Biochemist: The target is the flagellar protein FlgN: MAMTRRDALIKVIDSLHAEIEALKTNNVTALERATQEKLAGIEQVAALGTGPAGDDLRALAEEANRLNETCRIYVNLMAANVRRRLQLLTGDAGHGFRPTMVSAYA

The starting design is a 71-residue minibinder: MSKSSFIKIIEEFKKEFSDDDSIGFIIFALYINQIEISKAERKFKKYDKVIEKRANGDDGADKLIKKILAD

Here is the predicted structure of the unmutated complex.
């Protein structure tokens, strides 16, 4: 059974979409599944070669890169939100709680 | 991270696949992000477990949360 670089990149892209959805919904179980699938796809592309690619393959790689940057944003947001929630649960929320972040609501 | 070890790895990768049509740099960027996501995932699993303990009334959960926040 032969997998093409295109097939592996589509798998990576599908996994990135699942990763983003898991991050948006704070679903760690889904995130774990998506990251495992993503790694498998990345390794398959690397095993098949990362040399010159035609327009179709480059377009897929560029789409994957855009989704990759989106994932980084959501990971940081989820990490901050989870840390803030932990602070609220223990009564540490007053530390670092600011009046200045939003001028109208402060 | 020490000094620009990632920059050196990226430059070696670019040297190997210096053609404009190469996807090597993008694949490397995906791999680096995978490492960062995996570190975050491990932390999120830990946090979920501690939050669940607190919801179940485990008195030790607050101590664990404070330990996590001290890191």

Where do they meet?

Structural biologist: The binder's second helix lies along FlgN's helices, from Ala61 and Ile42 past Leu31 and Val75 to Leu86, where the third helix joins in. All structures and outcomes here come from prediction, not measurement, and real binding may differ.

Biochemist: Is the mutant with D21Q, I37Y and K45Y an upgrade?

Structural biologist: No, a large predicted downgrade, with no reliable pose. Binder Asp21 and Lys45 lose the charges that pair with target Arg58 and Glu32, and a bulkier ring replaces Ile37 against target Val75. Any of these could be responsible.

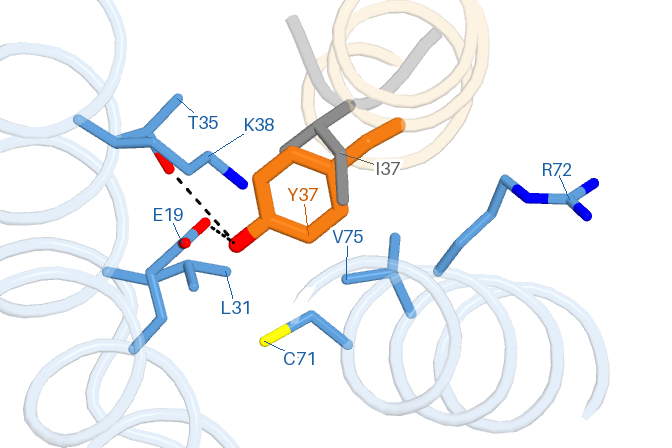
I37Y near target Glu19 and Val75, with the old side chain gray, the new one orange and target residues blue. Here and below, any dashes link polar atoms that lie close in one sampled model; the text follows the consensus of the predictions, so the two can differ.

Biochemist: Do L30V and F44Y weaken or strengthen the grip?

Structural biologist: They are predicted to weaken it greatly, leaving the docking uncertain. Valine may not reach target Ile42 and Ala64 as Leu30 does, and tyrosine brings a hydroxyl to Phe44's greasy patch: target Val28, Leu31, Met78 and Ala79.

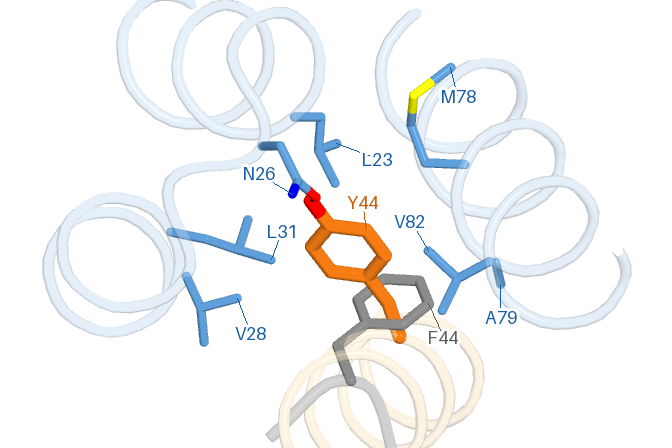
F44Y among target Val28, Leu31 and Met78.

Biochemist: How does the F17Y, R54E mutant compare with the best design so far?

Structural biologist: It is expected to bind far more weakly, without a settled pose. In the starting design, Phe17 rests on target Thr50 and Gly51, and Arg54 hydrogen-bonds to the backbone of target Leu89. Glutamate cannot donate that bond, a possible cause.

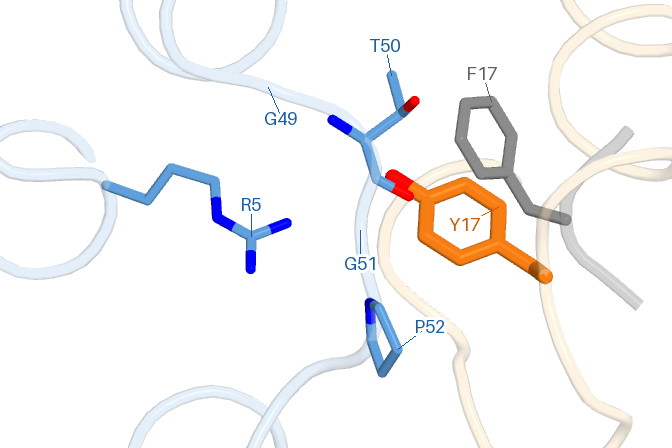
F17Y beside target Thr50 and Gly51.

Biochemist: Will F13Y, I23A and F44M let the binder engage more strongly?

Structural biologist: No, less strongly in the model. Alanine gives up binder Ile23's packing on target Thr50, Leu57 and Arg58. Methionine at 44 loses target Leu31 and Ala79, shifting toward Asn26 and Asn27, while the binder's Tyr13 only grazes FlgN. Lost packing plausibly explains it.

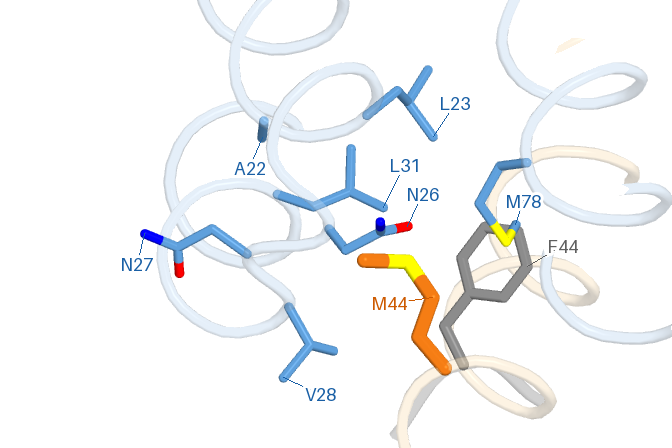
F44M near target Asn26, Val28 and Met78.

Biochemist: Is F17Y with E41I an upgrade?

Structural biologist: Yes, a predicted upgrade, and now the best design so far. Binder Glu41 puts a negative charge beside target Glu32. Isoleucine removes it and packs on target Leu31, Glu32 and Thr35, at the cost of a hydrogen bond to Thr35. Binder Tyr17 makes no lasting contact, so I suspect relief of repulsion, though the swaps come together.

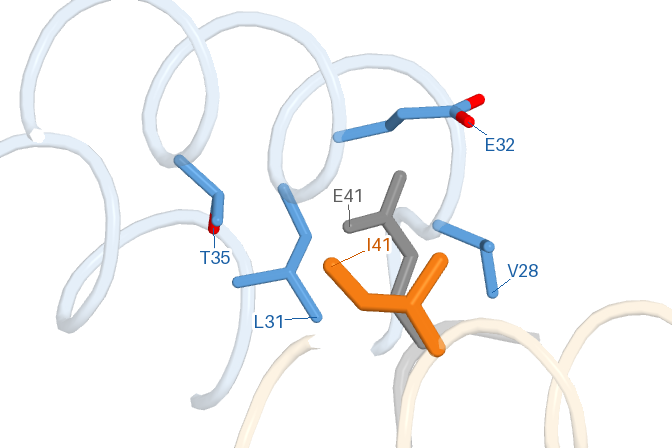
E41I facing target Leu31, Glu32 and Thr35.

Biochemist: With both carried forward, what do I37E and K45L do to the grip?

Structural biologist: The predicted grip is much weaker, and no dependable pose emerges. Glutamate puts a charge where binder Ile37 meets nonpolar target Val75, and leucine cannot keep Lys45's salt bridge to target Glu32.

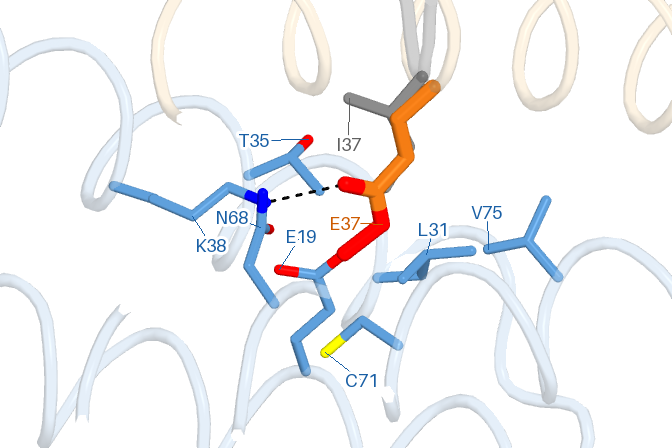
I37E near target Glu19 and Val75.

Biochemist: Describe how the Q34E, R54L mutant binds.

Structural biologist: Far more weakly than the best design so far, by prediction. Binder Glu34 gains a salt bridge to target Lys38, but approaches negative Glu19 and loses glutamine's hydrogen bond to the Thr35 backbone. Binder Leu54 still touches target Leu89, without arginine's backbone bond. Both donors may matter.

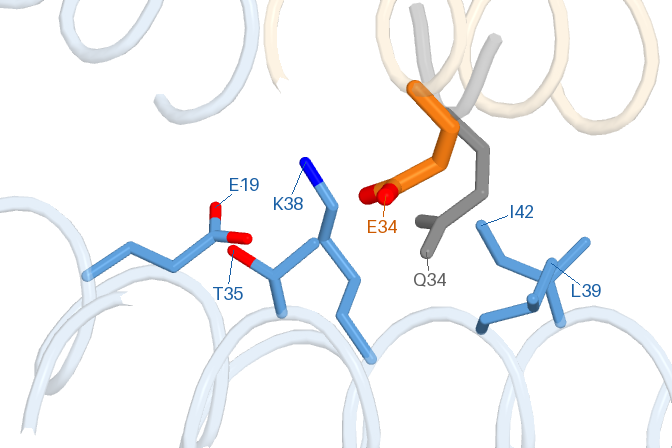
Q34E with target Glu19, Thr35 and Lys38.

Biochemist: Will E36D and F44H make it engage more strongly?

Structural biologist: No, much less strongly in the model. The shorter aspartate loses binder Glu36's salt bridge to target Arg72. Histidine, smaller and more polar than Phe44, touches target Val28, Met78 and Val82 but lets go of Leu31 and Ala79.

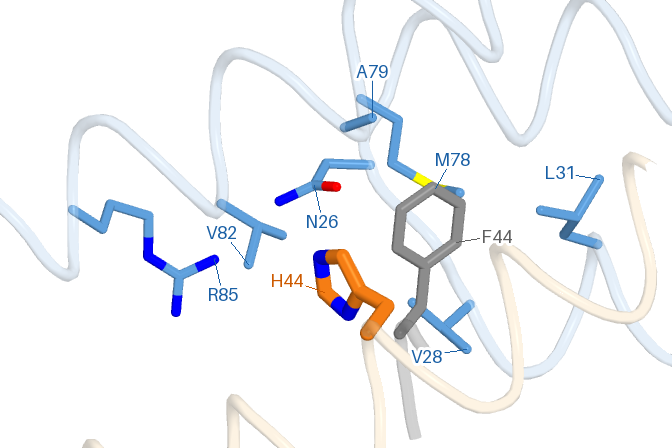
H44 from the F44H swap, among target Val28, Met78 and Val82.

Biochemist: Are E12D, I41A and I51V an upgrade?

Structural biologist: No, a predicted downgrade. Binder Ala41 keeps only target Leu31, losing Glu32 and Thr35, and Val51 keeps target Leu89 but loses Leu86. Binder position 12 hardly touches FlgN either way. Alanine is uncharged too, so filling the space at 41 may also count.

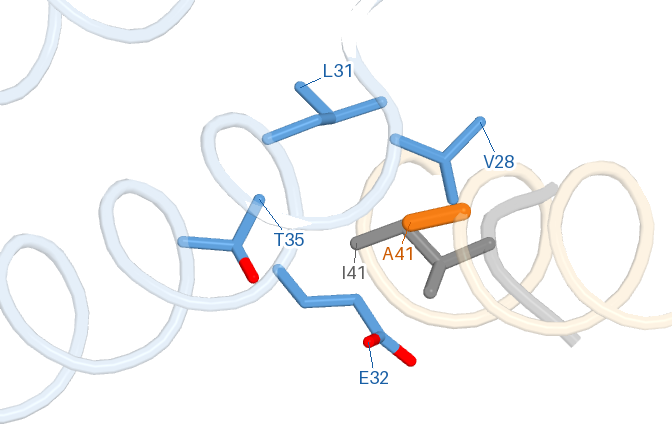
I41A opposite target Leu31, Glu32 and Thr35.

Biochemist: Do E12M and E16R loosen or tighten the hold?

Structural biologist: Neither, the predicted grip is essentially unchanged, and the swaps are not kept. Binder Met12 makes no stable contact, and Arg16 leans on target Thr50 just as glutamate does. Charge seems unimportant at this edge.

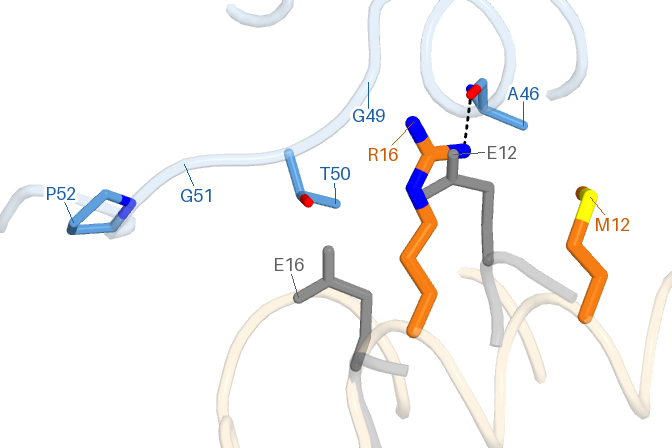
E16R and E12M near target Thr50.

Biochemist: How does the M1H, I37Y mutant bind?

Structural biologist: Much more weakly, the model predicts. Binder His1 trades packing on target Glu43 for a hydrogen bond. Tyr37 keeps isoleucine's contact with target Val75 and adds Glu19, Leu23, Leu31 and Cys71, while binder Glu36 loses its bridge to target Arg72. The ring may crowd the site, but the contacts alone don't explain such a drop.

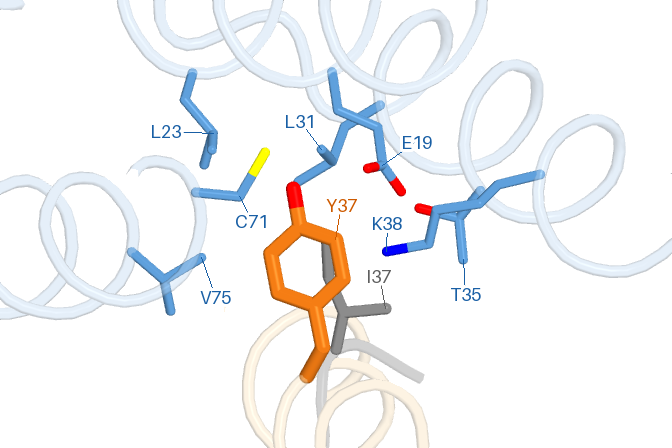
I37Y among target Glu19, Leu23, Leu31, Cys71 and Val75.

Biochemist: Will A29Y, L30I and K45M give stronger engagement?

Structural biologist: No, far weaker in the prediction, with no trustworthy pose. Tyrosine adds bulk where binder Ala29 skims target Asn65 and Asn68, isoleucine changes Leu30's branching against target Ile42, and methionine removes the charge pairing with target Glu32. Their effects can't be separated.

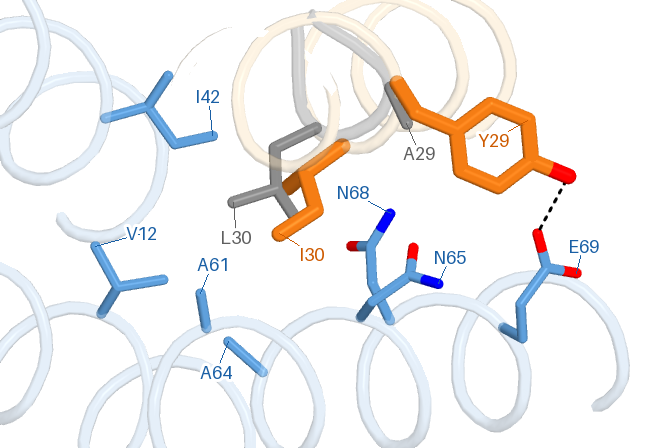
L30I and A29Y near target Ile42, Asn65 and Asn68.

Biochemist: Is E12S with F44M and K66L an upgrade?

Structural biologist: No, a computed downgrade. Binder Ser12 and Leu66 make no persistent contact, while Met44 again loses target Leu31 and Ala79. Every mutant replacing Phe44 has fared worse, always alongside other swaps, which suggests that this patch prefers a plain aromatic ring.

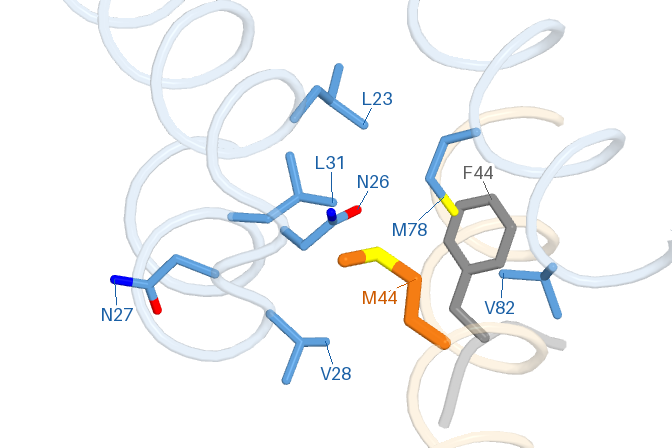
F44M beside target Asn26, Val28 and Met78.

Biochemist: Do S5R, S22D and I65A weaken or strengthen the grip?

Structural biologist: They are predicted to strengthen it, making this the best design so far. Binder Arg5 stays clear of FlgN, Asp22 just brushes target Ala53, and Ala65 retains little of isoleucine's packing on target Leu86 and Thr90, so direct contacts don't explain the gain. The binder may settle differently: Phe6, Phe44 and Tyr47 gain target Arg72, Val82 and Arg85 respectively, although the Glu36 salt bridge goes.

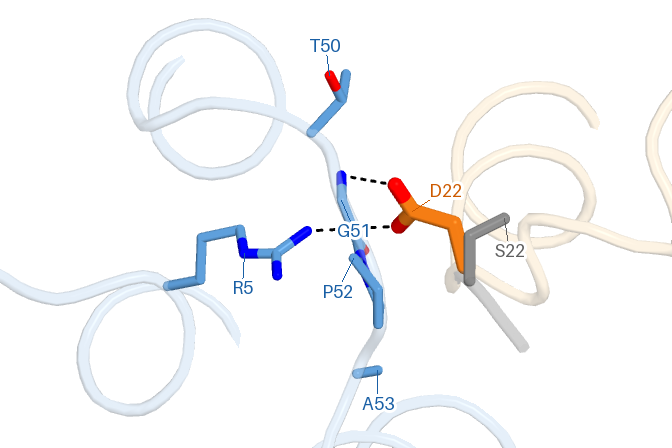
S22D near target Pro52 and Ala53.

Biochemist: With those three kept, how do I41H and I68M affect binding?

Structural biologist: It is expected to be far weaker, with no convincing pose. Histidine puts a polar ring where binder Ile41 fits against target Leu31, Glu32 and Thr35, and flexible methionine replaces Ile68 on target Leu86. Either could spoil the packing.

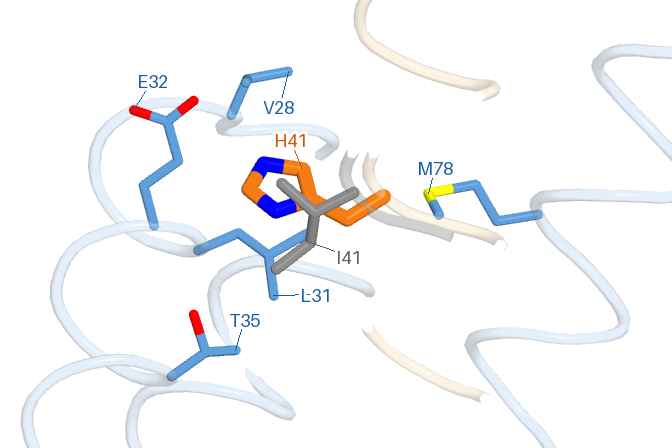
I41H beside target Leu31, Glu32 and Thr35.

Biochemist: Will D20N and Y47W let it engage more strongly?

Structural biologist: No, much less strongly by prediction. Binder Asn20 skims target Gly51 and Pro52 as aspartate does. Trp47 keeps tyrosine's contacts with target Val82, Arg85 and Leu86 and adds Leu89. The contacts leave this loss unexplained.

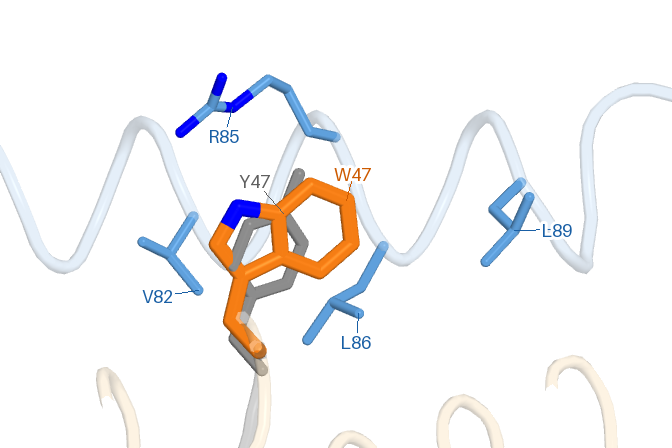
Y47W against target Val82, Arg85, Leu86 and Leu89.

Biochemist: Which design is best overall?

Structural biologist: The one carrying S5R, F17Y, S22D, E41I and I65A, predicted to bind far better than the start, with a confidently modelled interface: MSKSRFIKIIEEFKKEYSDDDDIGFIIFALYINQIEISKAIRKFKKYDKVIEKRANGDDGADKLAKKILAD

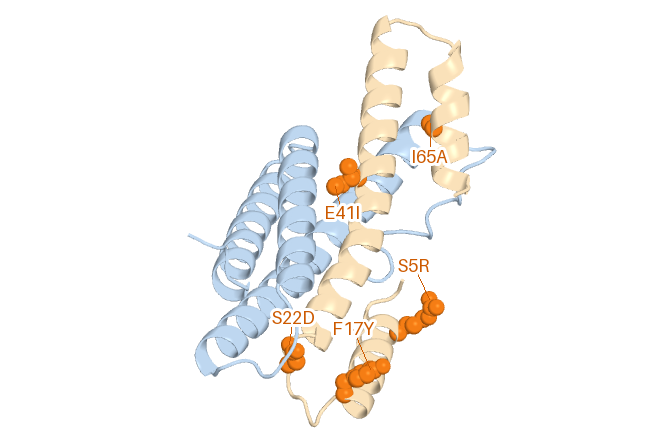
The final complex, with the target pale blue, the binder pale orange and the changed side chains as orange spheres.

Biochemist: So what does FlgN want from a binder?

Structural biologist: The predictions favor a well-fitted nonpolar stripe: binder Ile23 on target Leu57 and Ala61, Leu30 on Ile42, Ile37 on Val75, Ile41 on Leu31, and Phe44 on Val28 and Met78. Binder Tyr47, Ile68 and Leu69 cover target Leu86. Alongside, they favor hydrogen bonds from binder Asn33 to target Asn68 and Arg72 and from Gln34 to Thr35 and Lys38, a positive Lys45 opposite target Glu32, and Arg54 beside target Leu89.

They disfavor an acid at binder position 34, 37 or 41, shrinking 23 or 41, larger rings at 37 or 47, and replacing Phe44. Since the swaps came in groups, each preference is an inference.